Substitutions in a nanobody directed at a DinB-like protein

The target is a DinB-like domain-containing protein from Marispirochaeta, shown as what may be a single domain: MNQKEKEQILRNELEAVLEGGNAHDGWQHKLKNFPPDKINSGLPGLRTPVRTLLTPWTLLVHMRICVKDILDFIQMRDYSPLPFPEGYWPAEEKAPSPEEWNRELEGFALLMAEAVQLVRDLKTDLFSPLPHAPEYSVYRELLLIADHNAYHLGQLGLFEDL

The starting nanobody, numbered sequentially along its chain, is: EVQLVESGGGLVQAGGSLRLSCAASGSISLNGLVGWYRQAPGKQRVVVASISSRGNTDYSNSVKGRFTISRDNAKNTVYLQMNSLKPEDTAVYYCWLSPRIFNHYWGQGTQVTVSS

Computed backbone of the complex, before any changes:
């Protein structure tokens, strides 16, 4: 197998984990079909790192912020991080409507499409060190999107039965 | 190249105090999530204390009330004040920094030994 064929396999698998649906229910199906009456469900004692209630809503917002952060880190030479952890979670406890959930999901889906487009664009250099952070690659950052989404989709799925 | 440099470790008798410092070499800012881990001989590395970008602190139960983490942004330095030290606090103490989510840097560690 030549190097070009190996890279295409890596790109295919990276796209597959970003889309999901292999080892677990993928984000598109899970989030689109999430019960509207459960989006604000929480348990006493389950808190975000900023000590707000952990709910499917706060998880969706957190996932979107993190995908945006990763894409900015890949694409912006003058990248500046959000305050950590405060900037990565909703600061206020609120009970969003199903319409707000759908709007948040649409924003998340657009960012995921951008991530997939980076993989599909053969001009994207997946493996070279990033100029502003030479210990990291685009490949590593895109894997983090999939890894992080899978973790929180697992958490979110538990709330469906509450 | 980023290096975190710990200082202030050493030998102290039980009941005594030490103050650890963590400074970043180069141009990296300690404005992110910063904290201390420790590793006792033969044990895994565990969290001791952290301070967030906005100054919120968190402590393990074993050190609450005895240890205080603080930040001096003007000096780009984070401190761990350790009071009422016990032999169980004997460990290598590591500074760590997360300047953004998903990025982490570790110091080389400083030894703290508490004699009975």
């Amino acid at each position: 197998m030549n190097q070009k064929e190996k890279e295409q396999i890596l790109r295919n698998e990276l796209e597959a984990v970003l889309e999901g649906g292999n080892a677990h229910d993928g984000w598109q199906h899970k989030l689109k079909n999430f019960p509207p009456d459960k989006i604000n469900s929480g348990l006493p004692g389950l808190r975000t790192p900023v000590r707000t209630l952990l709910t499917p809503w706060t998880l969706l917002v957190h996932m979107r912020i993190c995908v945006k952060d990763i894409l900015d880190f890949i694409q912006m030479r003058d990248y500046s991080p959000l305050p950590f952890p405060e900037g990565y979670w909703p600061a206020e406890e609120k009970a969003p409507s199903p319409e707000e959930w759908n709007r948040e999901l649409e924003g998340f889906a657009l960012l995921m499409a951008e991530a997939v487009q980076l993989v599909r664009d053969l001009k994207t250099d997946l493996f070279s060190p990033l100029p502003h952070a030479p210990e990291y690659s685009v490949y590593r950052e895109l894997l983090l999107i999939a890894d992080h989404n899978a973790y929180h989709l697992g958490q979110l799925g538990l709330f469906e039965d509450l | 190249e980023v290096q975190l440099v710990e200082s202030g470790g050493g030998l102290v008798q039980a009941g005594g105090s030490l103050r650890l410092s963590c400074a970043a070499s180069g141009s990296i800012s300690l404005n992110g999530l910063v904290g201390w881990y420790r590793q006792a001989p033969g044990k895994q590395r565990v969290v001791v204390a952290s301070i967030s970008s906005r100054g919120n602190t968190d402590y393990s139960n074993s050190v609450k009330g005895r240890f205080t983490i603080s930040r001096d942004n003007a000096k780009n330095t984070v401190y761990l004040q350790m009071n009422s030290l016990k032999p169980e606090d004997t460990a290598v103490y590591y500074c760590w920094l997360s300047p953004r989510i998903f990025n982490h840097y570790w110091g080389q560690g400083t030894q703290v030994t508490v004699s009975s």

All structures and effects described here come from computation and interface scoring, not from experiment.

Round 1 makes the substitution p.Asn103Leu in the nanobody's CDR3, where the asparagine rests against target Tyr136 and hydrogen bonds to target Arg140. The variant is inferior by the score, so the starting nanobody remains the working design. No reliable pose emerges, which leaves the new contacts unknown. Leucine is close to asparagine in size but cannot hydrogen bond through its side chain, and it probably makes a poorer neighbour for the charged arginine.

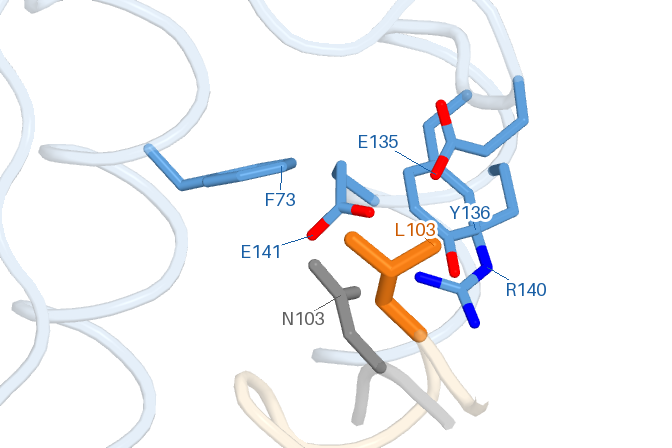
The p.Asn103Leu variant is laid onto the earlier pose near target Tyr136 and Arg140, with the old side chain gray, the new one orange and target residues blue. Here and below, any dashes link polar atoms that lie close in one sampled model; the discussion ignores those that don't recur across predictions.

Round 2 turns to CDR1 with p.Gly32Leu. The glycine only grazes target Phe84. This change is predicted to impair binding severely and is dropped. The model cannot place the variant with confidence. Glycine may be needed here because it takes up so little room, or because it permits backbone angles that other residues resist.

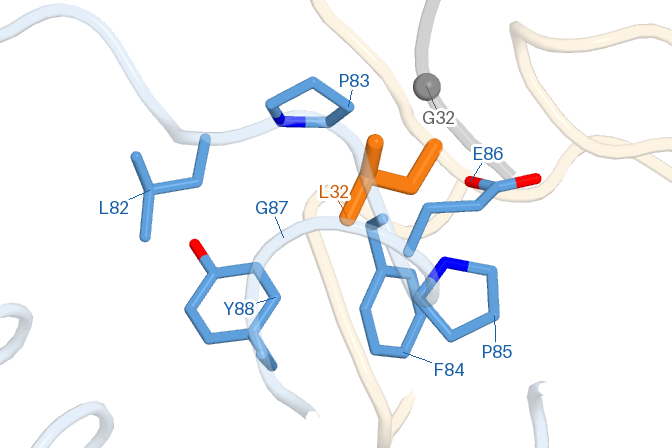
The p.Gly32Leu variant is overlaid on the earlier pose beside the target stretch from Leu82 to Tyr88.

Round 3 combines p.Gly32Glu, at the same light contact with target Phe84, and p.Ser52His in CDR2, where the serine hydrogen bonds to target Glu86. The pair ranks far worse, and neither is kept. Its bound arrangement is uncertain, and the loss cannot be assigned to one substitution. Glutamate could bring unwelcome bulk and negative charge near target Glu86, while histidine may be too large to reproduce the serine's bond.

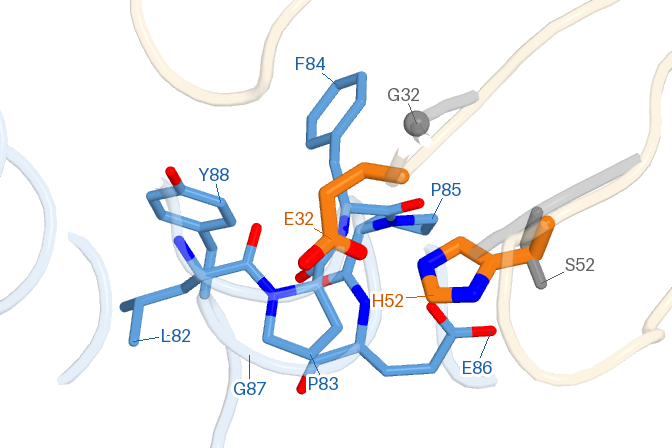
Both p.Gly32Glu and p.Ser52His are shown on the earlier pose, with target Phe84, Pro85 and Glu86.

In round 4, p.Gly32Pro replaces the glycine at the edge of target Phe84 with a compact, rigid residue. The result is far inferior by the score, again without a dependable pose, and glycine stays. Proline restricts the backbone where glycine frees it. Taken together, the variants at this position suggest that a residue with almost no contact can still matter by letting its loop take the shape the interface needs.

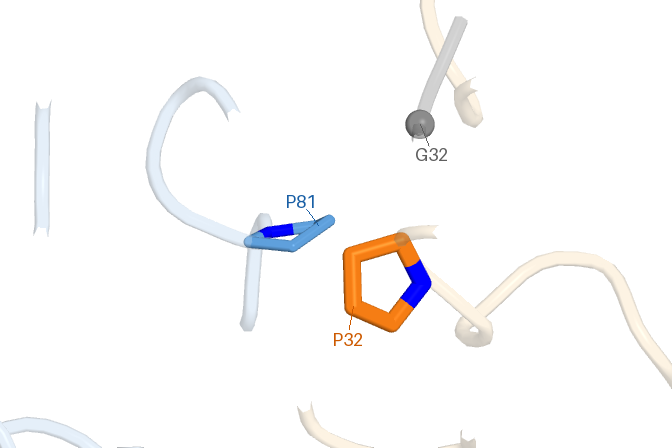
A close-up shows p.Gly32Pro with target Pro81.

Round 5 tests p.Ser53Asp in CDR2. The serine lies against target Pro83 and Phe84 and makes hydrogen bonds to the Phe84 backbone, one from its own backbone and another from its side chain. Predicted binding is greatly impaired, and the serine is retained. The variant has no trustworthy pose. A likely explanation is that aspartate cannot donate a hydrogen bond as a hydroxyl does, and that it puts a negative charge close to target Glu86.

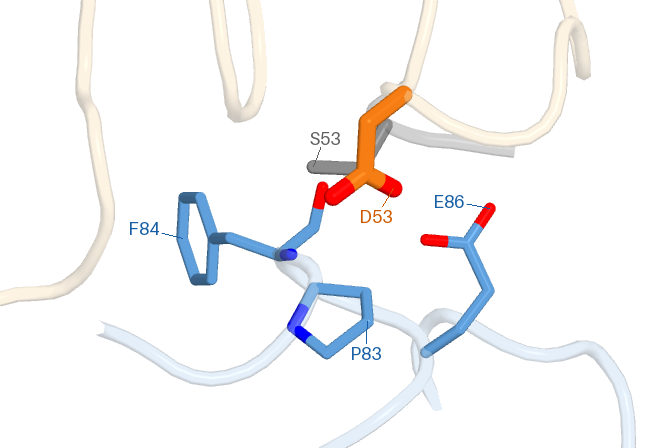
The p.Ser53Asp variant is superimposed on the earlier pose near target Pro83, Phe84 and Glu86.

Round 6 introduces p.Ile101Pro in CDR3, where the isoleucine sits against the rings of target Phe84 and Tyr88. The variant ranks better and becomes the working design. Proline touches the same two residues, so a change of partners does not explain the gain. Its ring often fits well against aromatic faces, and it may also hold CDR3 in a shape suited to the target.

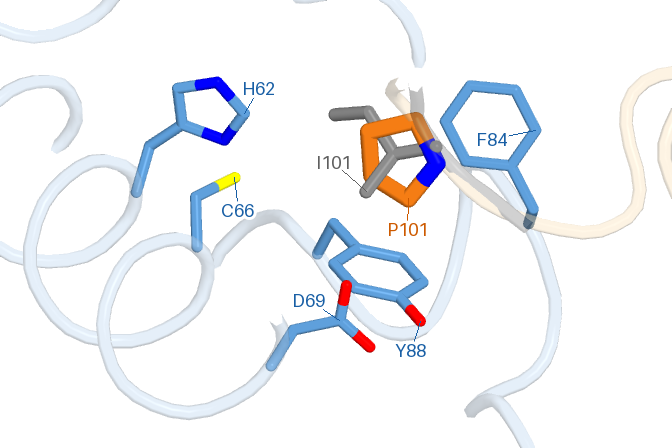
The p.Ile101Pro substitution appears with target Phe84 and Tyr88 and nearby His62, Cys66 and Asp69.

Round 7 makes p.Ser98Val at another CDR3 position in contact with target Phe84. It ranks far worse than the working design and is discarded. The prediction does not settle on a bound arrangement. Although a hydrophobic residue seems a natural partner for phenylalanine, valine branches right beside the backbone and removes a polar group, and either change could disturb the loop.

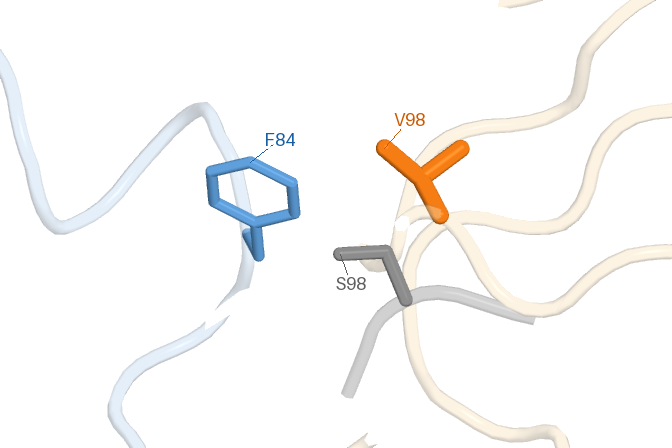
The p.Ser98Val variant is laid over the earlier pose next to target Phe84.

The substitution in round 8 is p.Pro99Ile. This CDR3 proline makes only slight contact with target Pro81, Leu82 and Phe84. By the score, the isoleucine variant is much inferior, so proline stays. No pose is reliable enough to inspect. The proline's light contacts hardly account for so large a loss, which suggests that its main job is to set the course of the backbone and position its CDR3 neighbours.

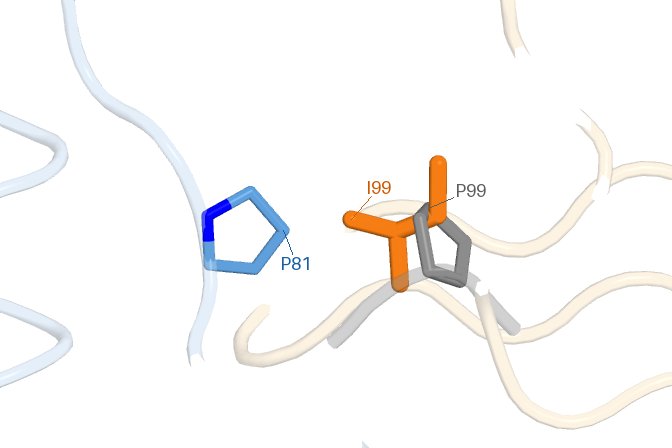
The p.Pro99Ile variant is placed on the earlier pose alongside target Pro81.

Round 9 tries p.Ser98Leu, again replacing the serine that touches target Phe84. The substitution is predicted to impair binding heavily and is not carried forward. As with valine, its placement is uncertain. Leucine branches one carbon farther out, so branching directly beside the backbone cannot be the whole explanation. The position may be unsuited to branched, purely hydrophobic side chains more generally.

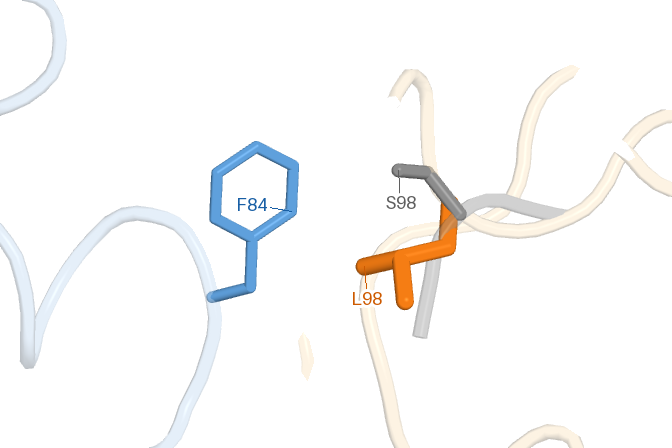
Target Phe84 is shown with the p.Ser98Leu variant overlaid on the earlier pose.

Round 10 examines p.Arg54Asn in CDR2, where the arginine lies against target Glu86. The variant ranks about the same, and the working design keeps its arginine. Asparagine maintains the contact with Glu86. Despite their opposite charges, the arginine and glutamate form no salt bridge in the model, which may be why removing the positive charge makes so little difference.

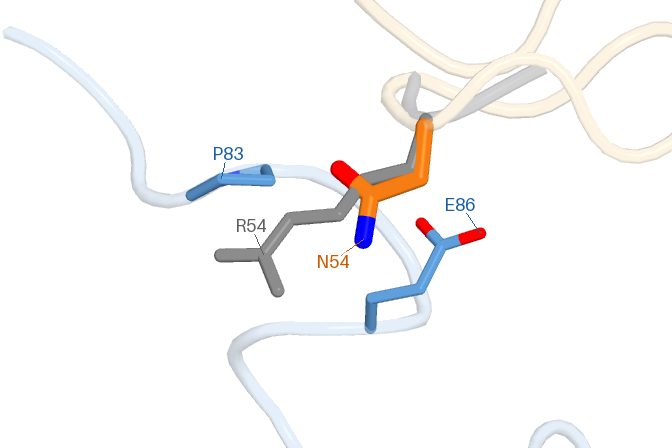
A close-up of p.Arg54Asn includes target Pro83 and Glu86.

Round 11 pairs two CDR3 substitutions, p.Pro101Phe and p.Tyr105Phe. The proline contacts target Phe84 and Tyr88, and the tyrosine hydrogen bonds to target Glu135. Together they rank far worse, and both are set aside. The model offers no convincing pose. Phenylalanine may be too bulky for the space that isoleucine and proline both fit at position 101, while at position 105 it lacks the hydroxyl for a hydrogen bond. This round cannot separate the two effects.

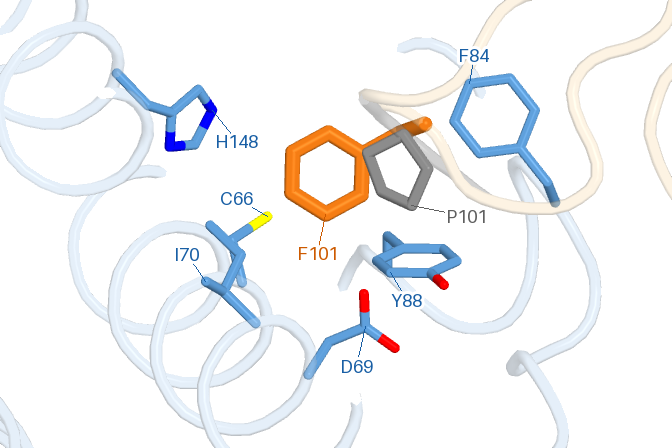
The p.Pro101Phe substitution is drawn among target Cys66, Asp69, Ile70, Phe84, Tyr88 and His148.

In round 12, p.Ser98Gln changes the CDR3 serine that rests against target Phe84. This variant is superior by the score and takes over as the working design, with Pro101 still in place. Glutamine also contacts Phe84 and gains no new hydrogen bond to the target, so the contacts leave the reason open. Size alone cannot explain the results with valine and leucine, since glutamine is longer than either. A slender chain with a polar tip may be able to lie along the aromatic ring while keeping some of serine's polar character.

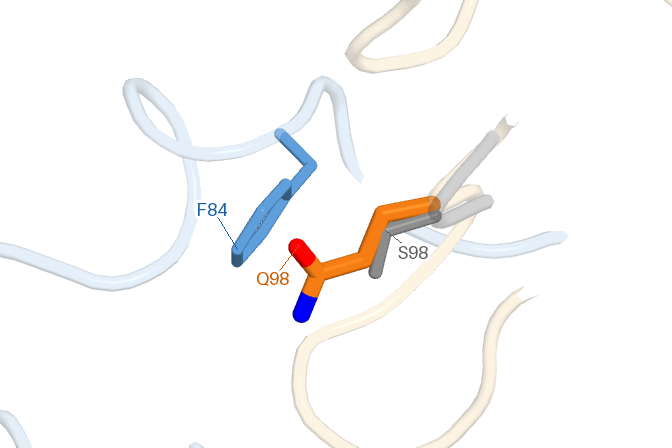
The p.Ser98Gln substitution is shown beside target Phe84.

Round 13 tests p.Ser52Asn at the CDR2 serine that hydrogen bonds to target Glu86. It is predicted to impair binding sharply, and serine is kept. Asparagine still bonds to Glu86, but the nanobody's nearby Asn56 loses its own bond to that glutamate. The larger residue probably shifts the local fit, consistent with the result for the variant carrying histidine here. Preserving a residue's own contact does not guarantee that its neighbours keep theirs.

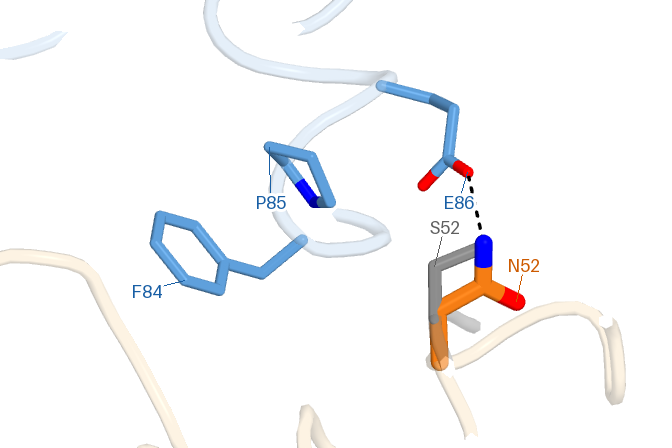
The p.Ser52Asn substitution is seen with target Phe84, Pro85 and Glu86.

Round 14 makes p.Phe102Glu in CDR3. The phenylalanine nestles among the target's helical residues Cys66, Ile70, Leu144 and His148, while its backbone hydrogen bonds to target Arg140. The variant is far inferior by the score and is dropped. It cannot be positioned reliably. Glutamate would replace a broad nonpolar ring with a charge that is costly to bury, in a largely hydrophobic pocket close to the acidic target residues Asp69 and Glu141.

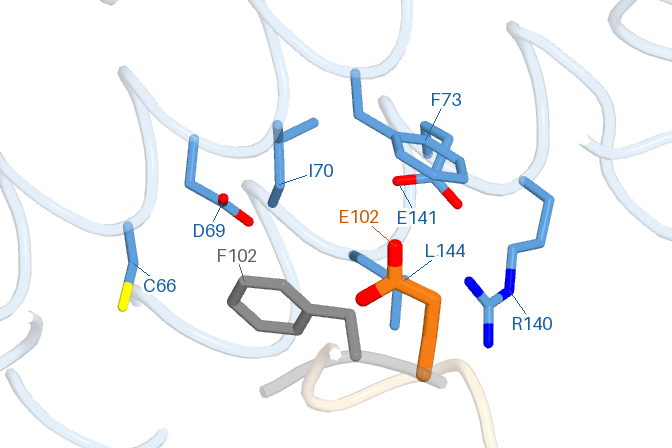
The p.Phe102Glu variant is laid onto the earlier pose among target Cys66, Ile70, Arg140 and Leu144.

Round 15 introduces p.Arg100His. This CDR3 arginine forms salt bridges with target Asp69 and Glu141, lies against target Phe73 and Tyr79, and hydrogen bonds to Tyr79, though it also sits near the like charge of target Arg140. Histidine ranks far worse, so the working design is unchanged. The bound geometry is unresolved. Shorter and mostly uncharged at neutral pH, histidine is unlikely to bridge both acids, and any relief from repulsion by Arg140 appears insufficient to compensate.

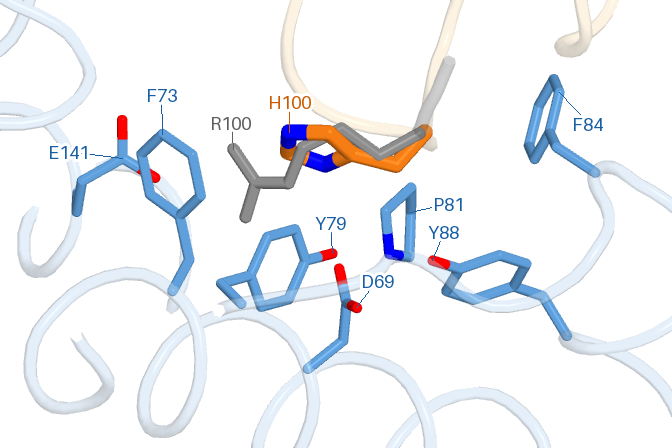
A close-up shows p.Arg100His with target Asp69, Phe73, Tyr79 and Glu141.

Round 16 makes the conservative substitution p.Leu33Ile in CDR1, where leucine touches target Phe84. The variant ranks worse and is not adopted. Isoleucine keeps that contact and adds target Pro85, and the nanobody's Ser53 gains a hydrogen bond to target Glu86. These additions do not explain the decline. Moving the branch closer to the backbone may strain the fit, and more contacts evidently need not mean a better rank.

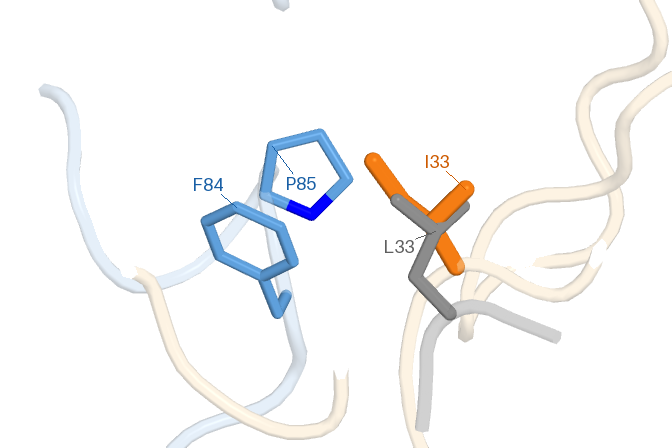
The p.Leu33Ile substitution is drawn with target Phe84 and Pro85.

Round 17 combines p.Arg54Leu and p.Asn56Ile in CDR2. The arginine lies against target Glu86, and the asparagine hydrogen bonds to it. The pair is predicted to improve binding, and both substitutions enter the working design. Leu54 keeps the contact with Glu86, whereas Ile56 gives up the hydrogen bond and only brushes target Arg51 and Glu86. Farther away, the nanobody's Asn103 regains the bond to target Arg140 that it had in the starting design. A small adjustment of the whole interface may therefore contribute, but neither substitution can be credited alone. The result also suggests that losing the Asn56 bond is not by itself the cause of the drop in round 13.

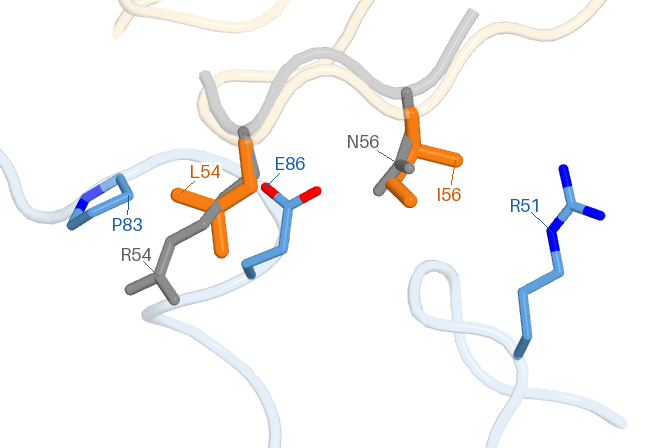
Both p.Arg54Leu and p.Asn56Ile are shown with target Arg51, Pro83 and Glu86.

Round 18 tests p.Arg100Phe at the arginine that bridges target Asp69 and Glu141 and contacts target Phe73 and Tyr79. The variant is greatly inferior by the score, and arginine is retained. No dependable pose is found. Phenylalanine could in principle meet the aromatic neighbours, but it offers nothing to the two acids. As with histidine, a ring seems unable to replace arginine's reach and positive charge.

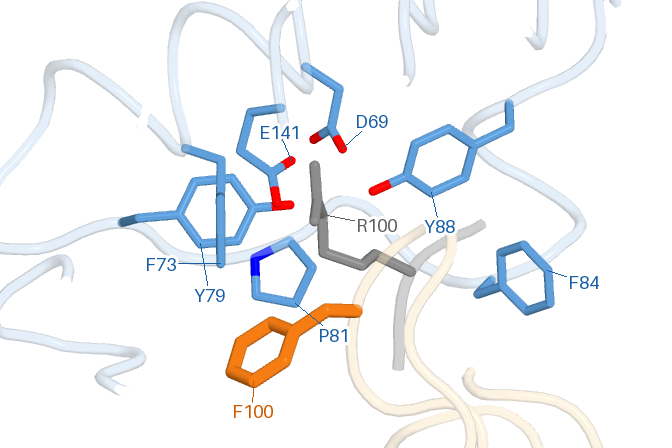
The p.Arg100Phe substitution appears among target Asp69, Phe73, Tyr79 and Glu141.

The best design overall comes from round 17 and carries p.Arg54Leu, p.Asn56Ile, p.Ser98Gln and p.Ile101Pro. It ranks far better than the starting nanobody, and its interface is predicted with confidence.

Its sequence is: EVQLVESGGGLVQAGGSLRLSCAASGSISLNGLVGWYRQAPGKQRVVVASISSLGITDYSNSVKGRFTISRDNAKNTVYLQMNSLKPEDTAVYYCWLQPRPFNHYWGQGTQVTVSS

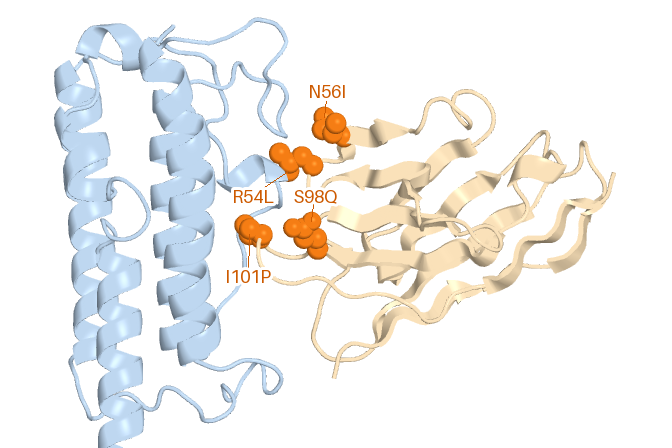
The whole final complex shows the target in pale blue and the nanobody in pale orange, with side chains that differ from the start as orange spheres.

For this target, the predictions favor a CDR3 anchored by a long, positive Arg100 between target Asp69 and Glu141, and by an aromatic Phe102 in the pocket of target Cys66, Ile70, Leu144 and His148. Beside these anchors they favor polar partners, with Asn103 for target Arg140 and, less certainly, Tyr105 for target Glu135. Around target Phe84, shape appears to matter more than added hydrophobicity: the preferred nanobody residues are Leu33, a slender polar Gln98 and a compact Pro101, with Gly32 and Pro99 probably maintaining the loop shapes. In CDR2, the small hydroxyl side chains of Ser52 and Ser53 suit target Glu86 and the Phe84 backbone, while positions 54 and 56 can take hydrophobic residues together.

The predictions argue against replacing Gly32 or Pro99, enlarging either CDR2 serine, putting a branched hydrophobic residue at position 98, exchanging Arg100 for a ring, or placing a negative charge at position 53 or 102.